# Fitting a minibinder to an ASCH domain-containing protein

How do you grip a surface that is greasy in one place, charged in the next and almost bare backbone a little further on? Our target, an ASCH domain-containing protein from Actinomycetes, poses that problem. Its site is a helix bearing leucine, isoleucines, glycines and polar residues, bordered by loops, with positive charges on both helix and loop.

The target sequence: MTAGSSPTDGVIRFIADLEEEGHKPTRCGEAVRYTVVPAAGRYAGQEVETGVSVSELQGWPTVPPHWIHLVDEVNFAHTNTDTVDCEPGWRRHSREAGPWAMTRKPILIWISHVRGILGQAV

The starting binder, 69 residues long: SEEFKKFILKAAIEQNKSEELRKVYEKGEIAELVIDSPYEDEDEIDYYSYVMTKSGKYMQFIVTIPKNQ

Structure prediction before any mutation:
Amino acid sequence: MTAGSSPTDGVIRFIADLEEEGHKPTRCGEAVRYTVVPAAGRYAGQEVETGVSVSELQGWPTVPPHWIHLVDEVNFAHTNTDTVDCEPGWRRHSREAGPWAMTRKPILIWISHVRGILGQAV
Amino acid sequence: SEEFKKFILKAAIEQNKSEELRKVYEKGEIAELVIDSPYEDEDEIDYYSYVMTKSGKYMQFIVTIPKNQ
């Protein structure tokens, strides 16, 4: 194991951070998948599966991911999407995370971000 | 409680120095405030929160509250 950070350290840490918060993440090809339960919007109170590109976790927790993976049925009024790192039936949505520099616990602001974004689903 | 939500919003405006949040608050444009699970240590509690505006805009913020007040 090398001294200092490596790309795989970020992915491993992201998974561990999710597990520490009670989630059960899995690696699914080029993505880490887990579930959240939004507090508001059309998915409030429902488990929604989501994901993050492995390639975006190289800088975790210093740099947040930019894209949120969701199944095709989840729609937003104004969000850029593509299918990079997604399995069939999934796409990822470009959403900038909030006040990253202010957090003492990156995984909590990330989970809150995803839950908040899902509150905007149409 | 609604009282706690108002407290959090006012603190959010000051602590995040968010002119945009202040304008949304003053114009009555906030449709919903969600206060997520806190993170805390022996001295402080961080509330990870967001608002949804009446136009559907999402705004995320953190509020830090001292425990010994």
């Amino acid at each position: 194991m090398t001294a200092g950070s490596s790309p795989t350290d970020g992915v491993i840490r992201f998974i561990a951070d999710l597990e520490e918060e009670g989630h059960k993440p899995t690696r699914c090809g080029e993505a880490v998948r887990y579930t959240v339960v939004p507090a508001a919007g059309r998915y409030a109170g429902q488990e929604v599966e989501t994901g993050v590109s492995v390639s975006e976790l190289q800088g975790w927790p210093t740099v947040p991911p930019h894209w949120i993976h969701l199944v095709d049925e989840v729609n937003f009024a104004h969000t850029n999407t593509d299918t990079v790192d997604c399995e069939p039936g999934w796409r990822r949505h470009s959403r900038e995370a909030g006040p990253w520099a202010m957090t003492r616990k990156p995984i909590l602001i990330w989970i809150s971000h995803v839950r908040g974004i899902l509150g905007q689903a149409v | 409680s609604e009282e706690f939500k108002k407290f959090i919003l006012k603190a959010a405006i000051e602590q995040n120095k968010s002119e945009e949040l202040r304008k949304v608050y003053e114009k009555g444009e906030i449709a919903e405030l969600v206060i997520d699970s806190p993170y805390e240590d022996e001295d402080e509690i961080d509330y990870y929160s967001y608002v949804m505006t009446k136009s559907g805009k999402y705004m995320q913020f953190i509020v830090t509250i001292p425990k010994n007040q």

The binder meets the site mainly through three strands. All structures and outcomes here are computed rather than measured, so real binding may differ. Each mutant carries swaps in the binder and is compared with the current lead, the best design up to that point.

## The central strand and its neighbours

Does the binder become less sticky with D46L and Y48R? Its Asp46 forms a salt bridge with target Arg104, while Tyr48 hydrogen-bonds to target Thr103 and rests on Leu108 and Ile109.

Result: Yes, it is predicted to be less sticky. No reliable bound structure emerges. Removing an acid and adding a base near target Arg104 plausibly creates repulsion.

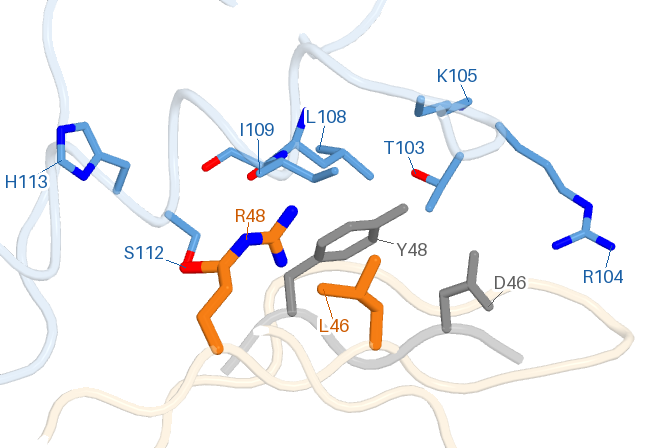
Y48R and D46L near target Thr103, Arg104 and Leu108, with old side chains gray, new ones orange and target residues blue. Here and below, any dashes link polar atoms that lie close in one sampled model; the text counts only contacts that most of the models share.

Would E32T, M52I and Q60F make it bind any differently? Glu32 grazes target Ala40, and Met52 lies against target Gly119 and Gln120. Gln60 hydrogen-bonds to the target backbone at Gly98 and Ile109 and touches Pro99 and His113.

Result: Yes, more weakly, by prediction. The binder's placement becomes uncertain, perhaps because phenylalanine cannot supply glutamine's hydrogen bonds.

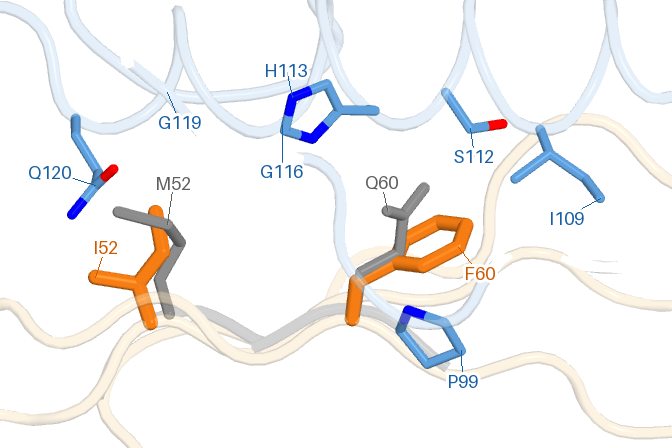
Q60F and M52I with target Pro99, Ile109, Gly119 and Gln120.

Is binding preserved, improved or reduced following E44D and D46Q? Both original acids form salt bridges with target Arg104.

Result: Predicted binding is greatly improved, and this mutant becomes the current lead. Asp44 keeps the salt bridge, while Gln46 leans on target Arg104 and hydrogen-bonds to its backbone and that of Met102. Binder Tyr58 gains a bond to the backbone of target His113. These added bonds may explain the gain, though neither swap is tested alone.

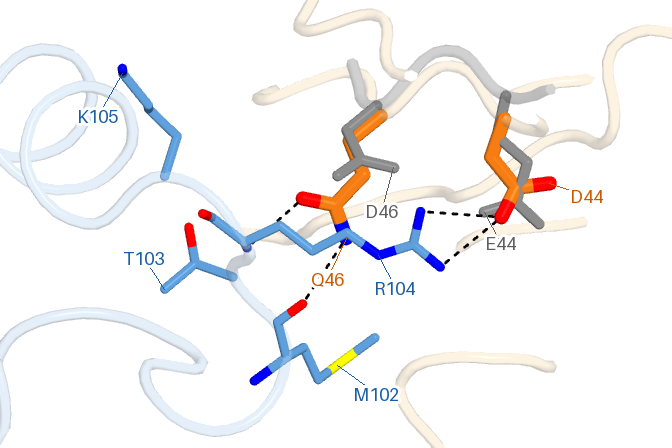
D46Q and E44D beside target Met102 and Arg104.

Can you say whether V51L and Q60N raise binding? Val51 has no lasting target contact, and Gln60 bridges target Gly98 and Ile109.

Result: They don't; they lower predicted binding. Leu51 makes no lasting contact either, Asn60 only brushes target Gly98, Pro99 and His113, and binder Val34 leaves target Ala39. Asparagine, one carbon shorter, probably cannot span the gap.

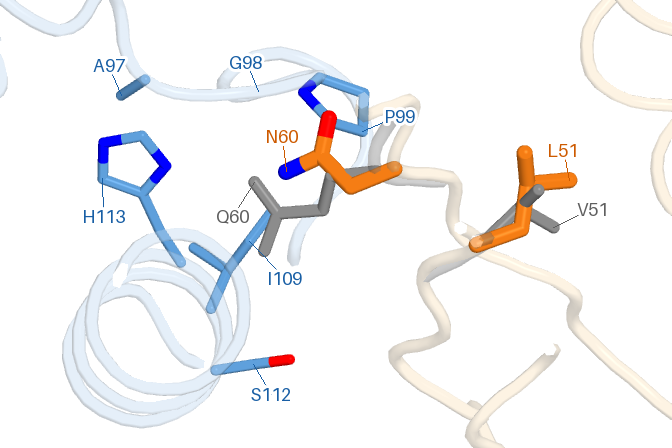
Q60N and V51L with target Gly98, Pro99, Ile109 and His113.

## The sheet against the target helix

Where does a mutant with D36T and G56K land relative to the current lead? Asp36 hydrogen-bonds to target Ser112 and pairs with Arg115, while Gly56 bonds through its backbone to target Gln120.

Result: Far below it in predicted binding, with no dependable bound arrangement. Threonine lacks the negative charge, and lysine may resist a backbone shape that glycine allows.

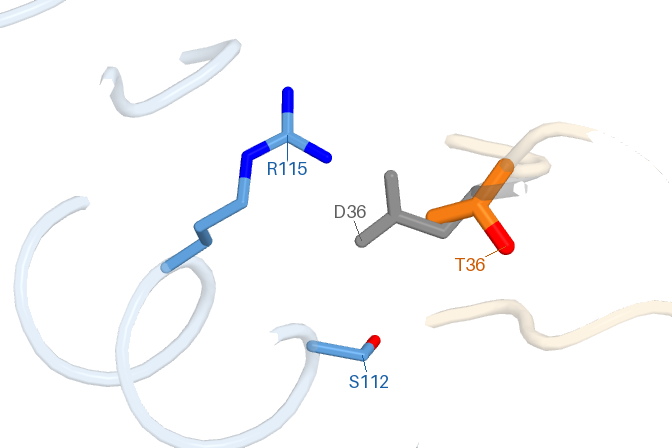
D36T, laid onto the earlier design's pose, beside target Ser112 and Arg115.

In which direction do V34M and Y48H push binding? Val34 touches target Ala39. Tyr48 covers target Leu108 and Ile109 and hydrogen-bonds to Thr103 and the Lys105 backbone.

Result: Steeply downward, as modelled. The new contacts are uncertain, but histidine may be too short to replace tyrosine, and methionine may crowd its surroundings.

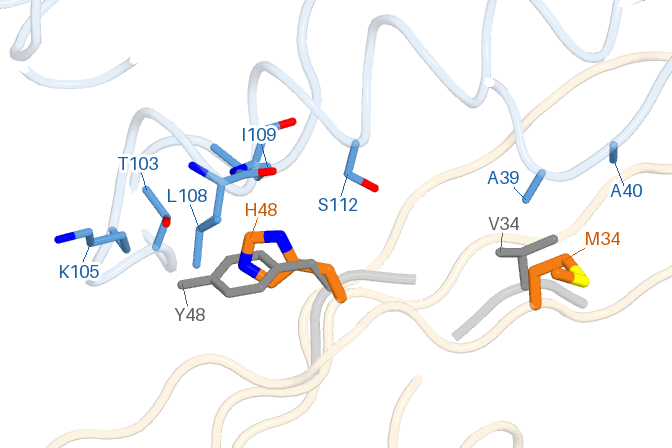
Y48H and V34M, laid onto the earlier design's pose, near target Ala39, Thr103 and Leu108.

Does the binder become less sticky with Y48W and I62M? Tyr48 and Ile62 both touch target Thr103 and Ile109, and Ile62 also reaches target Pro99 and Met102.

Result: Yes, much less sticky in the prediction, which cannot place it firmly. Tryptophan is bulkier and lacks tyrosine's hydroxyl, while flexible methionine may fit less snugly than isoleucine.

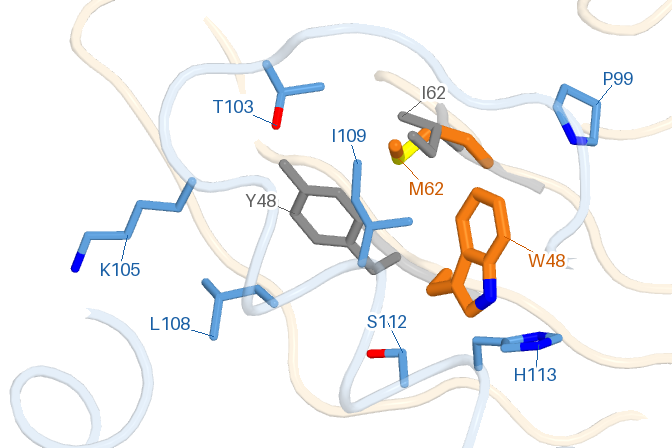
Y48W and I62M among target Pro99, Thr103 and Ile109.

Would Y48A and Y58N change how it binds? Tyr48 sits on target Leu108 and Ile109. Tyr58 hydrogen-bonds to target His113 and spreads over Gly116, Ile117 and Gln120.

Result: Yes, it is expected to bind far more weakly. No clear complex appears, probably because removing both rings leaves much of the helix uncovered.

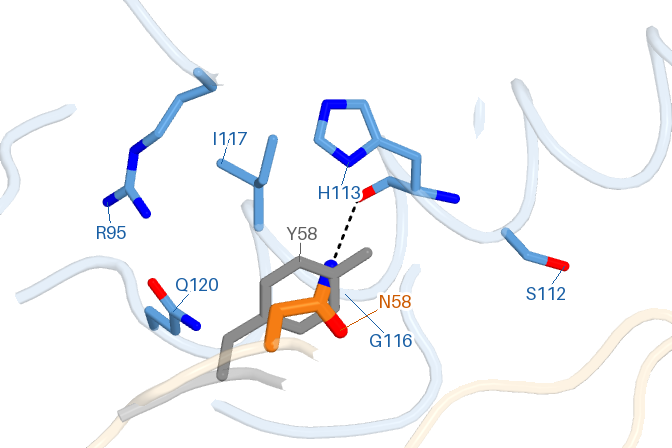
Y58N facing target His113, Gly116, Ile117 and Gln120.

## Along the target's loops

Is binding preserved, improved or reduced following E32S, Y39E and Q46D? Glu32 skims target Ala40, Tyr39 rests on target Arg104, Lys105 and Leu108, and Gln46 bonds to the target backbone at Met102 and Arg104.

Result: Computed binding is greatly reduced. A ring and an amide disappear together, and without a trustworthy structure the contacts cannot tell us which loss matters.

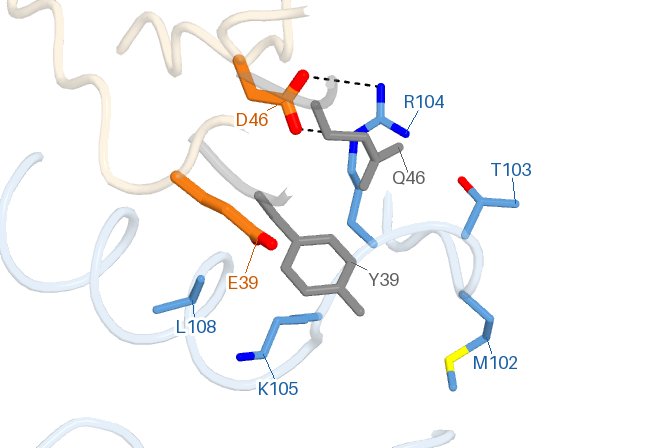
Y39E and Q46D near target Met102, Arg104, Lys105 and Leu108.

Do E32S and Q60N raise binding? Glu32 hardly meets target Ala40, while Gln60 bonds to target Gly98 and Ile109.

Result: They don't; predicted binding falls. Ser32 has no stable contact, and Asn60 merely grazes target Glu96 through Pro99 and His113. Binder Tyr48 trades target Thr103 and Leu108 for Ser112 and His113. Two mutants sharing Q60N now lose ground, suggesting that glutamine's reach matters.

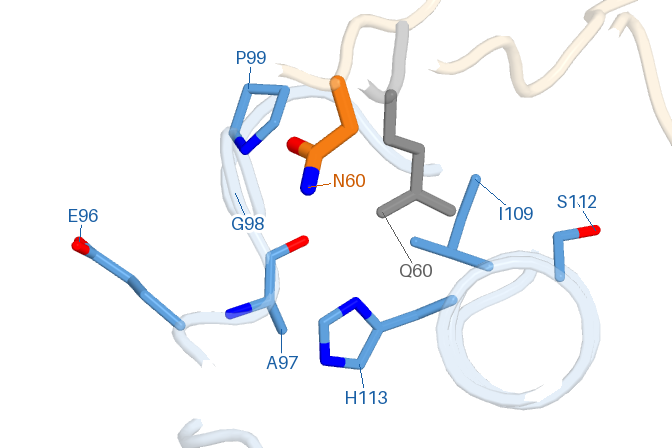
Q60N with target Gly98, Pro99, Ile109 and His113.

Where does the mutant with N16H, Y58H and Q60R land? Asn16, on the binder's first helix, touches target Met102. Tyr58 bonds to target His113, and Gln60 to target Gly98 and Ile109.

Result: Far below the current lead, by prediction, with its position unresolved. Histidine probably covers less of the helix than tyrosine, and arginine may be too long for glutamine's niche.

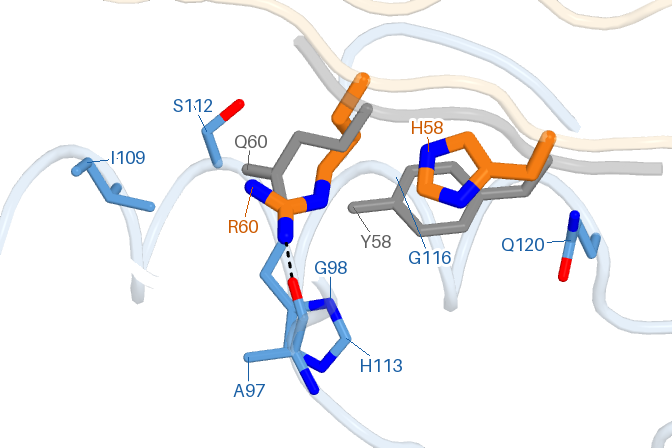
Q60R and Y58H near target Gly98, Ile109, His113 and Gly116.

In which direction do Q15L and Y39K push binding? Gln15 just reaches target Met102, and Tyr39 lies against target Arg104, Lys105 and Leu108.

Result: Sharply downward in the prediction. No convincing complex forms, and repulsion between the new lysine and those two basic target residues is a plausible cause.

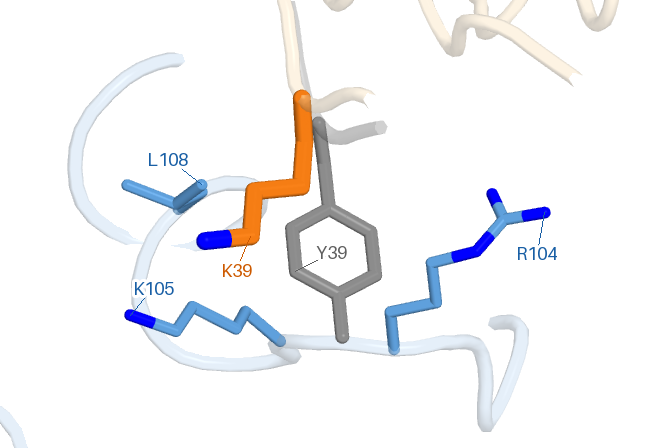
Y39K beside target Arg104, Lys105 and Leu108.

## Around the glycines of the target helix

Does the binder become less sticky with Y50F and F61L? Tyr50 rests on target Arg115 and Gly116, while Phe61 brushes target Pro99.

Result: Yes, less sticky, as computed. Phe50 keeps both partners, and Leu61 has no persistent contact. Binder Gln46 gains contact with target Thr103, while binder Tyr58 loses its bond to the target His113 backbone. These modest changes do not clearly explain the drop.

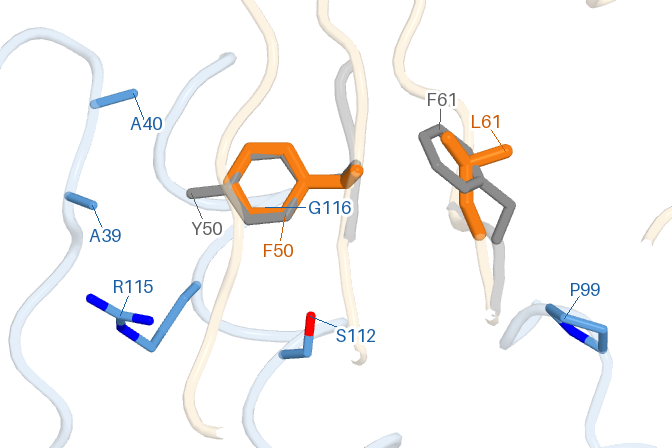
Y50F and F61L with target Pro99, Arg115 and Gly116.

Would Y39N, D44F and Y50F make it bind any differently? Tyr39 covers target Arg104, Lys105 and Leu108, Asp44 pairs with that arginine, and Tyr50 meets target Arg115 and Gly116.

Result: Yes, far more weakly, according to the prediction. Its placement is unreliable. Losing both a ring and an acid around target Arg104 may contribute.

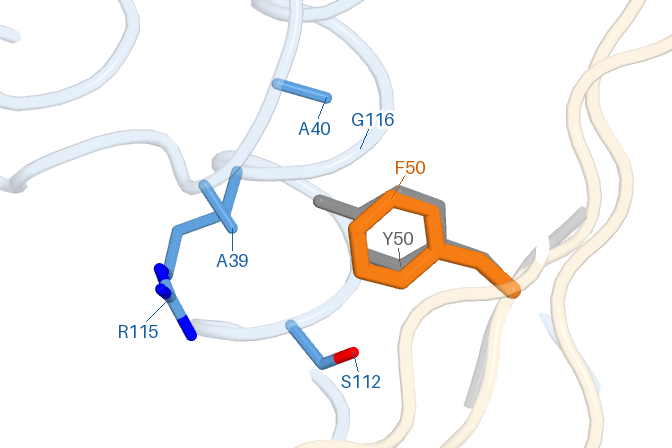
Y50F, laid onto the earlier design's pose, near target Arg115 and Gly116.

Is binding preserved, improved or reduced following S37F and M52Y? Ser37, on the first strand, has no regular target contact. Met52, on the second, touches target Gly119 and Gln120.

Result: Predicted binding is improved, and both swaps join the current lead. Phe37 settles on target Leu108, Ile111 and Ser112. Tyr52 keeps methionine's partners, adds target Ala40 and Gly116, and hydrogen-bonds to the Gly116 backbone. Binder Val34 and Gln60 lose touch with target Ala39 and Pro99, respectively. The rings likely help by burying greasy surface and lying flat where glycines expose the helix.

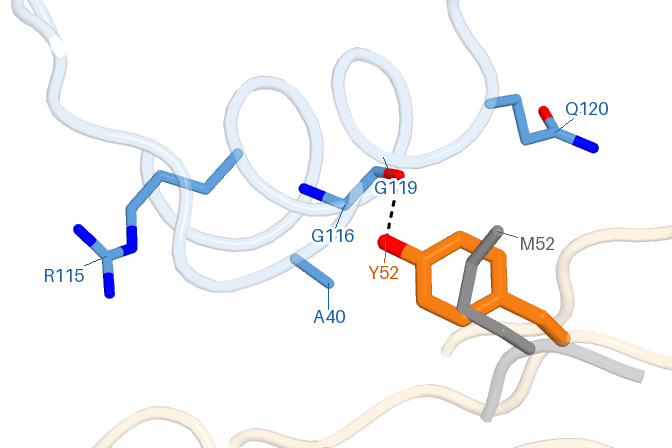
M52Y among target Ala40, Gly116, Gly119 and Gln120.

## Where the basic loop meets the helix

Can you say whether N16L, Q46D and S49G raise binding? Asn16 touches target Met102, Gln46 bonds to the target backbone at Met102 and Arg104, and Ser49 grazes target Ser112.

Result: They do, by prediction, and this mutant becomes the current lead. Leu16 covers target Pro99 and Met102, Asp46 exchanges the backbone bonds for a salt bridge with target Arg104, and Gly49 remains marginal. Binder Gln60 regains target Pro99, while binder Ile62 loses target Ile109. Leucine plausibly suits its nonpolar neighbours, but no swap is isolated. Q46D also appeared in a much poorer mutant, so the accompanying changes matter.

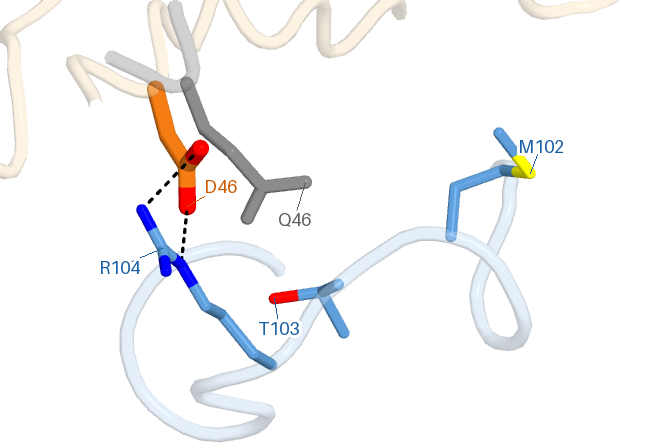
Q46D beside target Met102, Thr103 and Arg104.

Where does a mutant with F37S and Y39E land? Phe37 covers target Leu108, Ile111 and Ser112, and Tyr39 now touches target Lys105 and Leu108.

Result: Far below the current lead in modelled binding. Ser37 makes no lasting contact, and binder Asp36 no longer nestles against target Arg115. Glu39 keeps tyrosine's partners and adds a salt bridge to target Lys105, which apparently cannot make up for two lost rings.

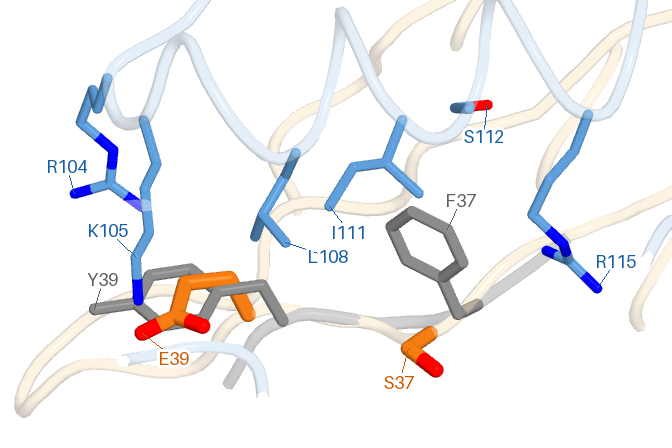
Y39E and F37S with target Lys105, Leu108, Ile111 and Ser112.

In which direction do Y39D and K57E push binding? Tyr39 rests on target Lys105 and Leu108, while Lys57 skims target Gln120.

Result: Nowhere much; predicted binding stays about level, and the current lead is kept. Asp39 pairs with target Lys105 and still touches Leu108. Binder Leu16 loses its contacts, Tyr48 trades its bond to target Thr103 for contact with Ser112, and binder Ile62 regains target Ile109. Gains and losses seem to cancel.

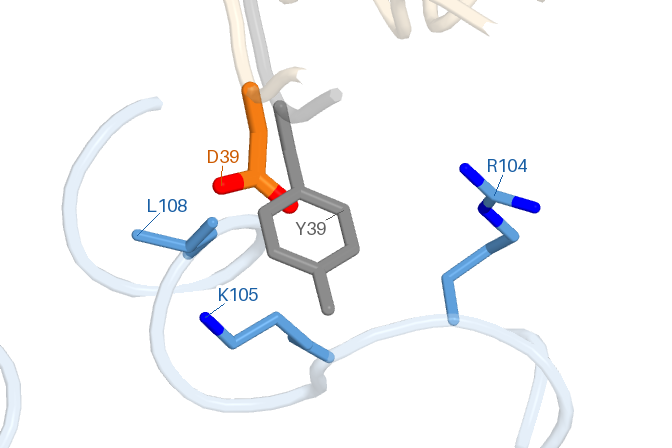
Y39D near target Arg104, Lys105 and Leu108.

## The whole interface

The best design carries N16L, S37F, E44D, S49G and M52Y, with position 46 back to aspartate. It is predicted to bind far better than the start, through a confidently modelled interface.

Its sequence: SEEFKKFILKAAIEQLKSEELRKVYEKGEIAELVIDFPYEDEDDIDYYGYVYTKSGKYMQFIVTIPKNQ

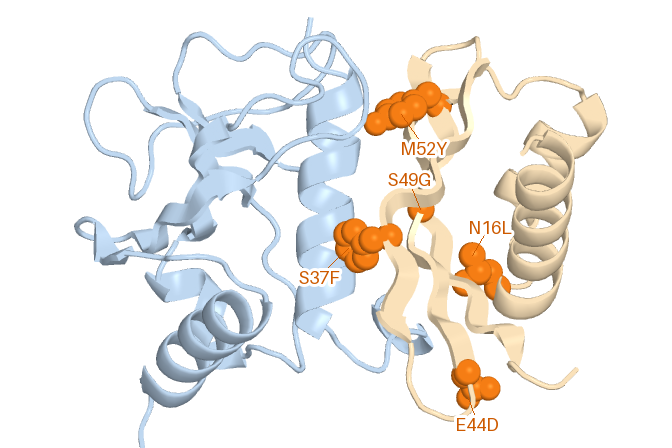
The final complex, with the target pale blue, the binder pale orange and side chains that differ from the start as orange spheres.

What, then, does this target want? The predictions favor aromatic rings along its helix: binder Phe37 and Tyr48 over the greasy patch around target Leu108, and binder Tyr50, Tyr52 and Tyr58 around target Gly116. They also favor nonpolar binder residues at 16 and 62 against target Pro99 and Met102.

Among polar groups, they favor glutamine at binder position 60, long enough to bond to both loop and helix, and glycine at 56, whose backbone meets target Gln120. Acids answer the arginines, with binder Asp36 facing target Arg115, and binder Asp41 and Asp46 facing target Arg104. Glutamine also serves at binder position 46, and position 39 can take aspartate instead of tyrosine in a design that has Phe37.

The predictions disfavor mutants that bring positive charge near target Arg104 and Lys105, replace binder Tyr48 or Gln60, or shrink the rings at binder positions 37 and 58. Because the swaps always come in groups, each of these preferences remains an inference.